# A nanobody against a DUF7668 domain

A tryptophan, carried on a loop beside a helical surface, was the most distinctive residue of this site. The target was a DUF7668 domain-containing protein from Pseudonocardiaceae, and the binder was a nanobody. All structures and binding changes described here are computational predictions, not experimental observations.

Target sequence: MIPPEAVNAVQGAVALLADGDYTALQNLTQGRRFSADEIATAVREYGHKLVWPPAEALHDPDVPATERMVDGRRHIEVEFRLWTEDEGQSKFTITLILTEVLERVFGVEIATLGPA

Starting nanobody: QVQLVESGGGSVQAGGSLRLSCAASGNTFNIYLLGWFRQAPGKEREGVAALFLDDGETYYADSVKGRFTVSLDNAKNTVYLQMNSLKPEDTALYYCAAYAYNSRSGRTPPALLNYWGQGTQVTVSA

The two are predicted to dock like this:
């Protein structure tokens, strides 16, 4: 289950991806692991039109979310199944690493992006 | 789109003070958080101070609490970082950041965007 305080960061990243704003997503993640072109390629290769998830998907207790402390900072790893226009909840999965850099402020990285 | 311009960096001896400024321009209506981050050579970027515009709450890294103060001048769209009792370990490139909603979506909660300045160097000598 995504912790309530992290839901906006997850939705923000997923919404940018679904809107096709890969440059903004690259800026959000500081270009770590994935460039805008790599993100675009992964989406194109999957071949379905991404859409925003329904609000209840962000609160689904079955979404894998693992918390760790790394160097005194809280890390949350979320595996989120993306939604497509024709499939609904799909096999296309984004794994996000959220780092709490200050109370209520998360840095975002994409760890993986692709079909599960 | 938001542009952020930092100023006020420089060199100072330990125990000294500096005030950093960050002027925000462009479409600033959707900004909900203004913050200061820093990166020392060979280290990851870390959060220093943040101000949430919706409730006015402020947060500080433990290493700067009681020494640094973040504030906002709404009339000038400028966030400040007052840094007192500076230590050599405060030496870093300091970045201003703004977190904003992506108004393009029109949904709630909207997509997050962040904007960064180019940074201003602070050097504290022993």
């Amino acid at each position: 289950m995504i912790p309530p305080e992290a839901v906006n960061a997850v939705q923000g990243a997923v919404a940018l991806l679904a809107d096709g704003d890969y440059t903004a997503l690259q800026n959000l993640t500081q270009g770590r692991r994935f460039s805008a072109d790599e993100i675009a390629t992964a989406v194109r290769e999957y071949g379905h039109k991404l859409v925003w998830p329904p609000a209840e998907a962000l609160h689904d207790p079955d979404v894998p979310a693992t918390e760790r402390m790394v160097d005194g900072r809280r890390h949350i790893e979320v595996e989120f199944r993306l939604w497509t226009e024709d499939e609904g909840q799909s096999k296309f999965t984004i794994t996000l690493i959220l780092t709490e850099v200050l109370e209520r402020v998360f840095g975002v990285e994409i760890a993986t992006l692709g079909p599960a | 789109q938001v542009q952020l311009v930092e100023s006020g960096g420089g060199s100072v001896q330990a125990g000294g003070s500096l005030r950093l400024s960050c002027a925000a321009s462009g479409n600033t209506f959707n900004i909900y958080l203004l913050g200061w981050f820093r990166q020392a050579p060979g280290k990851e970027r870390e959060g220093v101070a943040a101000l949430f515009l919706d409730d006015g709450e402020t947060y500080y890294a433990d290493s700067v609490k009681g020494r640094f103060t973040v504030s906002l001048d709404n009339a000038k769209n400028t966030v400040y970082l007052q840094m007192n009792s500076l230590k050599p370990e405060d030496t870093a490139l300091y970045y201003c950041a703004a977190y904003a909603y992506n108004s393009r979506s029109g949904r709630t909660p909207p997509a997050l965007l962040n904007y960064w300045g180019q940074g201003t160097q602070v050097t504290v000598s022993a």

Residues are numbered sequentially along each chain, without an antibody numbering scheme. Initially, the binder's CDR3 lay against target Trp52 and the helical residues Gln11, Gly12, Leu16 and Leu28, while CDR2 covered target Glu103, Arg104 and Val105. Each step mutated the parent, meaning the best design up to that point.

## The edge of CDR2

Step 1 was p.Asp54Gly, at a binder aspartate that only grazed target Arg104. Predicted binding was reduced. The variant had no reliable pose, so any explanation is tentative, but glycine may have loosened CDR2 or removed a useful negative charge near the arginine.

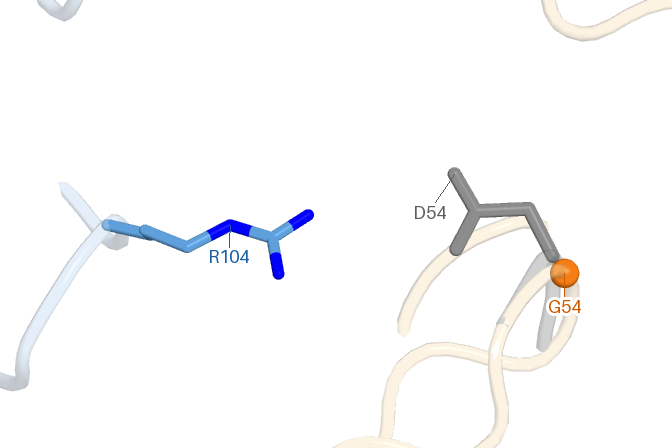
The p.Asp54Gly variant superposed on the parent's pose near target Arg104, with the old side chain gray, the new one orange and target residues blue. The close-ups each come from a single predicted structure, whose polar contacts are dashed; the text counts only contacts that most of the models share.

## CDR3 along the helices and the tryptophan

Step 2, p.Pro109Tyr, replaced a proline that rested on target Gln11. It was predicted to boost binding, and this design became the parent. The tyrosine kept Gln11 and reached target Trp52 and Leu58, while binder Leu33 gained contact with target Val105. A large aromatic ring probably covered nonpolar surface that proline could not reach.

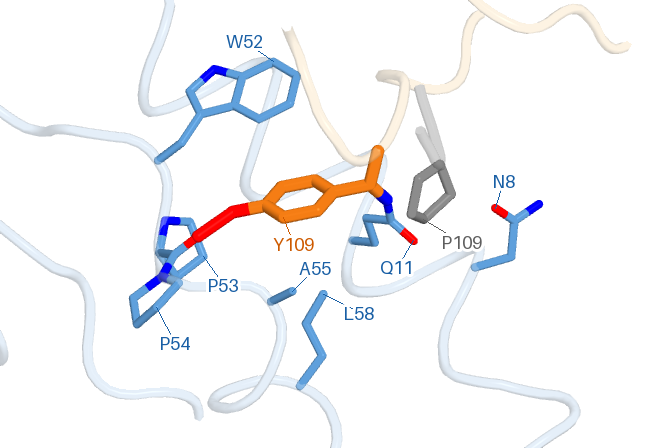
The p.Pro109Tyr mutation with target Gln11, Trp52 and Leu58.

Step 3 combined p.Thr108Ile + p.Leu112Val. Binder Thr108 had no persistent target contact, whereas Leu112 lay against target Asn8, Ala9 and Gly12. The pair was predicted to be strongly deleterious. No pose could be assigned with confidence, and the two mutations' contributions could not be separated.

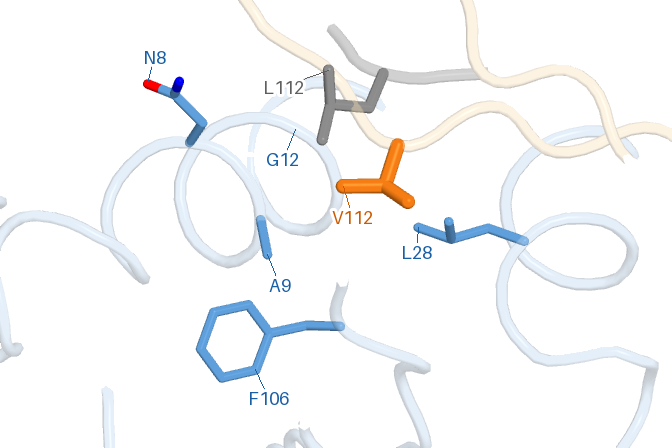
The p.Leu112Val site with target Asn8, Ala9, Gly12 and Leu28.

In step 4, p.Arg104Tyr + p.Leu112Ile changed the same leucine along with the binder's own Arg104, which brushed target Trp52. Predicted binding was reduced. The new tyrosine found no steady partner, and Ile112 retained only target Asn8. Poorer packing on the helix may have contributed, as may the loss of the arginine's charge.

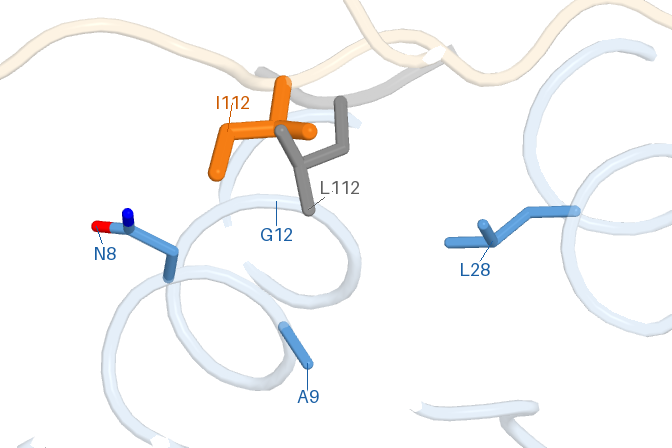
The p.Leu112Ile site with target Asn8, Ala9 and Gly12.

Step 5, p.Tyr109Gln, removed the ring that lay on target Gln11, Trp52 and Leu58. This was predicted to diminish binding sharply. Glutamine touched target Trp52 and Ala55 but neither Gln11 nor Leu58, and binder Leu112 lost target Asn8. A flexible amide was probably a poor substitute for a broad aromatic face.

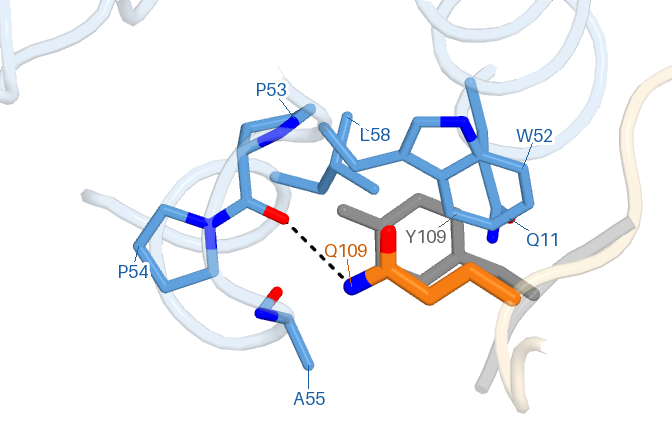
The p.Tyr109Gln mutation with target Gln11, Trp52, Ala55 and Leu58.

Step 6 was p.Tyr101Glu + p.Tyr109Thr, replacing that ring again, together with a binder tyrosine that just reached target Asn8. Predicted binding was greatly reduced, and the complex lacked a dependable pose. Threonine's small size fitted the idea that position 109 needed a large ring, although the glutamate could also have been responsible.

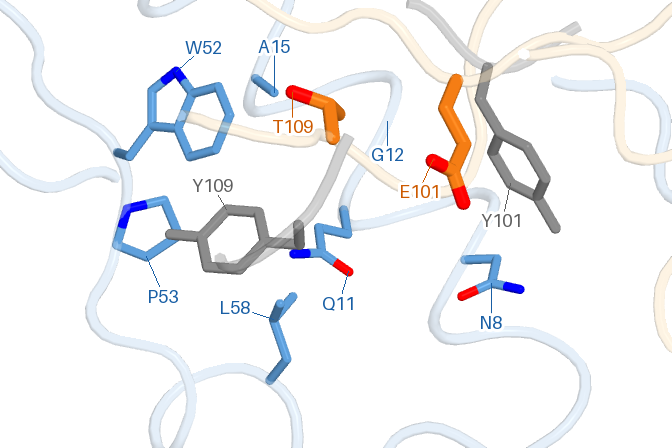
The p.Tyr101Glu + p.Tyr109Thr mutations with target Asn8, Gln11 and Trp52.

Step 7, p.Tyr101Phe, removed only the hydroxyl from the tyrosine skimming target Asn8. The mutation was predicted to be deleterious. Phenylalanine made the same marginal contact, so the contacts did not explain the result, though the comparison suggested a role for the hydroxyl.

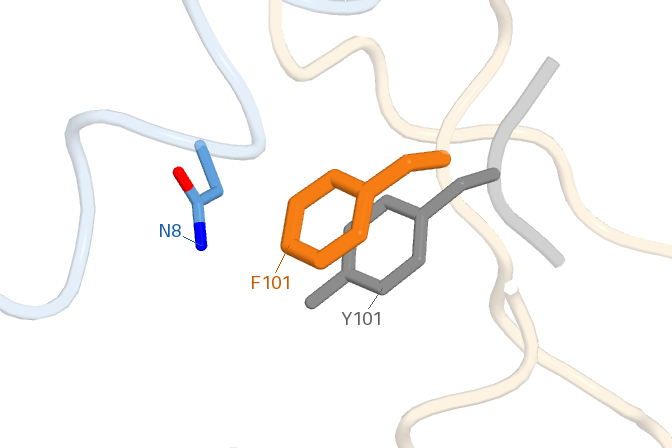
The p.Tyr101Phe mutation beside target Asn8.

Step 8 paired p.Tyr99Glu + p.Leu112Val. Binder Tyr99 sat against target Val105, and Leu112 against target Asn8, Ala9 and Gly12. Predicted binding was improved, and both mutations were carried forward. Glu99 hardly touched Val105, while Val112 met target Ala9, Leu28 and Val108.

The surrounding contacts shifted too. Binder Tyr109 moved from target Gln11 to Leu16, and binder Leu113 from target Leu16 to Val105. Binder Asn114 left target Leu28, and binder Arg45 regained a backbone hydrogen bond to target Arg73. Two smaller side chains may have let CDR3 settle differently, but neither could be credited alone.

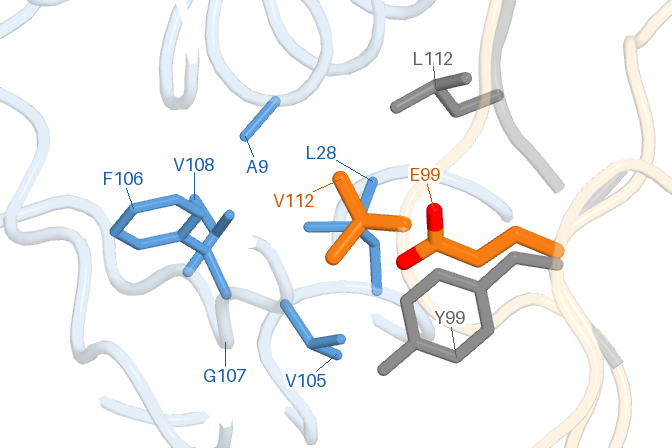
The p.Tyr99Glu + p.Leu112Val mutations with target Ala9, Leu28, Val105 and Val108, the old binder superposed on the new pose.

Step 9 made p.Thr108Ile by itself, at a threonine now lightly touching target Trp52. It was predicted to be beneficial and passed into the parent. Isoleucine only skimmed target Gln11 and Trp52, so its effect was probably indirect, perhaps through loop shape. Binder Tyr32 gained a hydrogen bond to target Asn8, and binder Arg104 reached target Asp19. Binder Val112 traded target Leu28 and Val108 for Asn8, and the Arg45 backbone bond disappeared.

The parent now held both mutations from step 3. Only Glu99 distinguished it from that poorly ranked variant, so their effect apparently depended on position 99.

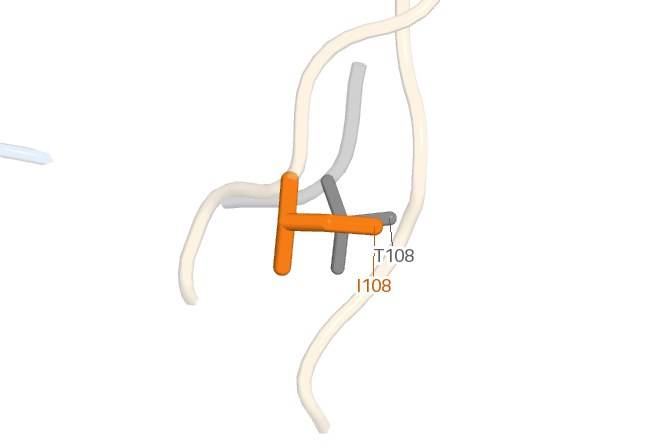
The p.Thr108Ile mutation, with no target residue close enough to be drawn.

## The Val105 patch and the Trp52 loop

Step 10, p.Phe52Met + p.Tyr59Arg, changed two CDR2 aromatics. Binder Phe52 covered target Arg104 and Val105, while Tyr59 lay on target Glu103 and Arg104 and hydrogen-bonded to the latter. The pair was predicted to diminish binding severely.

Met52 barely reached target Glu103 and Val105. Arg59 formed a salt bridge with Glu103 but put positive charge beside target Arg104, which lost its salt bridge to binder Asp55. Binder Tyr32 and Val112 also lost target Asn8. In the framework, Glu44 gained a salt bridge to target Arg73 and Arg45 a hydrogen bond to target Gln30, but these apparently could not offset the lost packing and likely repulsion.

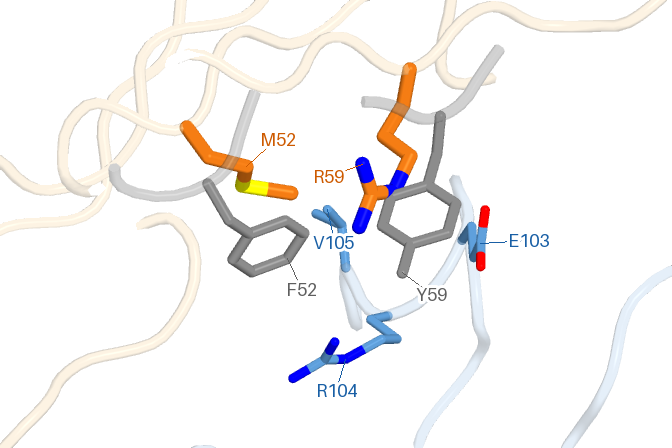
The p.Phe52Met + p.Tyr59Arg mutations with target Glu103, Arg104 and Val105.

Step 11 was p.Leu33Val + p.Arg107Tyr, at binder residues resting on target Val105 and Trp52, respectively. Predicted binding was markedly reduced. No convincing pose emerged; either mutation, or both, might have disturbed the packing at these two patches.

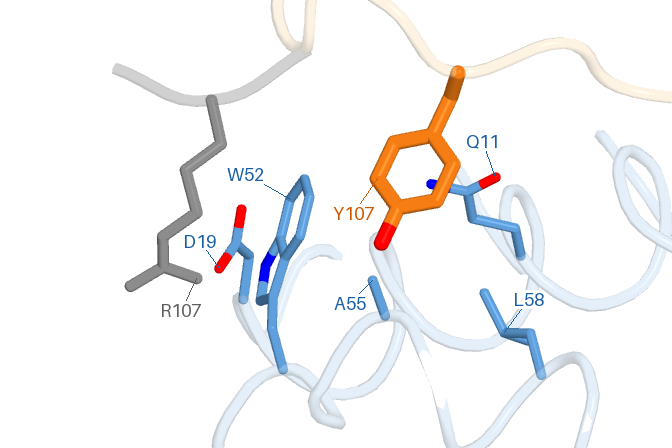
The p.Arg107Tyr site superposed on the parent's pose, with target Asp19 and Trp52.

Step 12, p.Arg107Val, changed only the arginine lying against target Trp52. It was predicted to be highly deleterious. Valine still touched the tryptophan, but binder Phe37, Arg104 and Tyr109 lost target Val101, Asp21 and Leu16, respectively. Arginine's reach and charge, which suit an indole ring and a nearby acidic patch, may have held the loop in place.

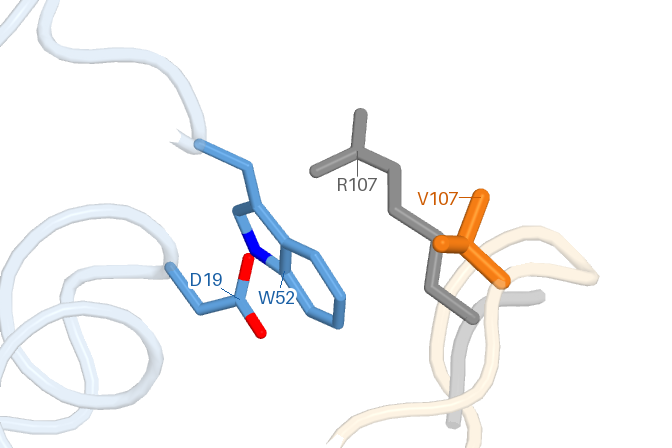
The p.Arg107Val mutation with target Asp19 and Trp52.

Step 13 combined p.Phe29Ser + p.Tyr109Gly. Binder Phe29 made no lasting target contact, while Tyr109 now spanned target Ala15, Leu16 and Trp52. Predicted binding was greatly reduced, and the pose was uncertain. Losing the ring at 109 was a plausible cause, though serine might also have unsettled CDR1.

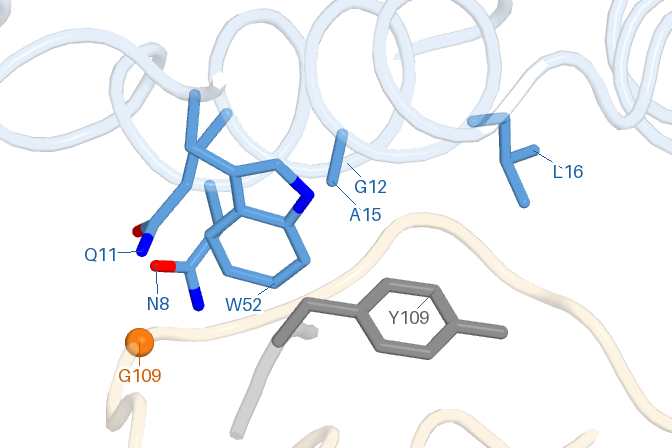
The p.Tyr109Gly site superposed on the parent's pose, with target Ala15, Leu16 and Trp52.

Step 14, p.Phe52Pro, replaced the binder ring over target Arg104 and Val105. This was predicted to diminish binding substantially. No trustworthy pose was found. Like methionine, proline offered no aromatic face, and it may also have distorted the CDR2 backbone.

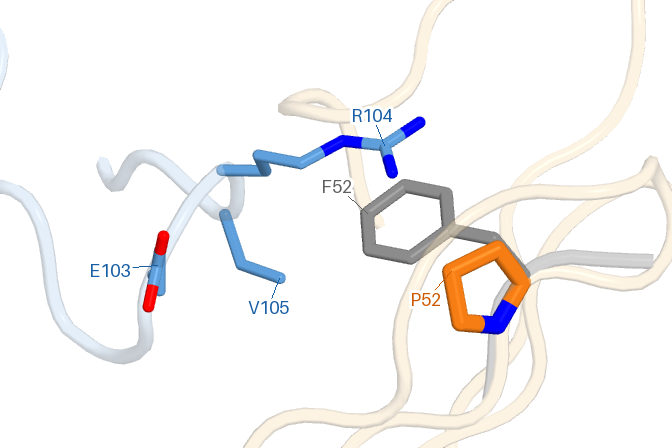
The p.Phe52Pro variant superposed on the parent's pose, with target Glu103, Arg104 and Val105.

Step 15 was p.Tyr101Arg + p.Ile108Gly. Binder Tyr101 by then hydrogen-bonded to target Asn8, and Ile108 grazed target Gln11 and Trp52. The combination was predicted to be strongly deleterious, and it left no well-defined pose. Loss of the tyrosine's hydrogen bond or a more flexible CDR3 could each have contributed.

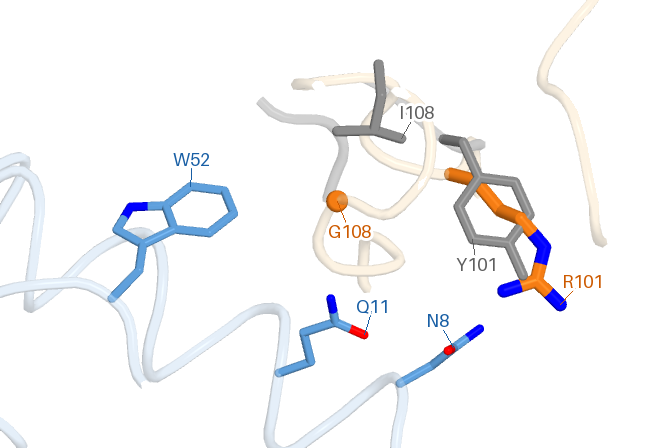
The p.Tyr101Arg + p.Ile108Gly variant superposed on the parent's pose, with target Asn8, Gln11 and Trp52.

## The interface as a whole

The best design was that of step 9, carrying p.Tyr99Glu + p.Thr108Ile + p.Pro109Tyr + p.Leu112Val. Its predicted binding was greatly improved over the start, with moderate confidence in the modelled interface.

Final nanobody: QVQLVESGGGSVQAGGSLRLSCAASGNTFNIYLLGWFRQAPGKEREGVAALFLDDGETYYADSVKGRFTVSLDNAKNTVYLQMNSLKPEDTALYYCAAEAYNSRSGRIYPAVLNYWGQGTQVTVSA

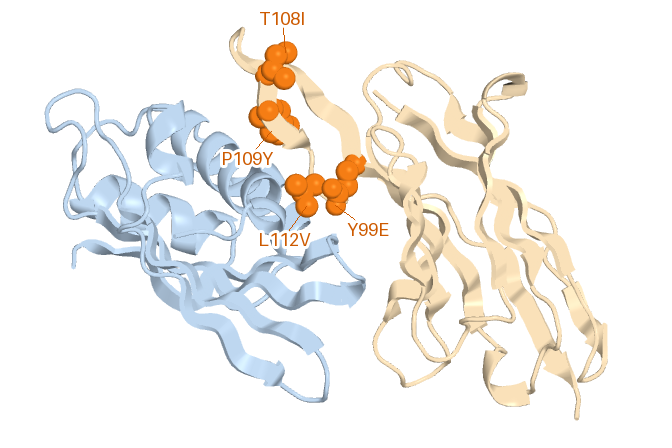
The final complex, with the target pale blue, the binder pale orange and side chains that differ from the start as orange spheres.

Around target Trp52, the predictions favored a large aromatic at binder 109, extending to target Ala15 and Leu16, and arginine at binder 107. Along the helix, they favored compact nonpolar residues, binder Pro110 and Val112, with Ile108 nearby; the valine and isoleucine were favored in the company of Glu99. Polar partners completed this face: the binder's Tyr32 and Tyr101 hydrogen-bonded to target Asn8, its Ser105 to target Asp19, and its Arg104 formed a salt bridge with target Asp21.

At the other patch, the favored design placed binder Leu33, Phe52 and Leu113 on target Val105, and binder Phe37 on target Val101. It met target Arg104 with the rings of binder Phe52 and Tyr59 and the negative charge of Asp55. Several of these positions were never varied alone, so their roles were inferred from the model.

The predictions argued against small or polar non-aromatic residues at binder 109, against giving up Phe52, Tyr101 or Arg107, against glycine at binder 54, and probably against positive charge beside target Arg104.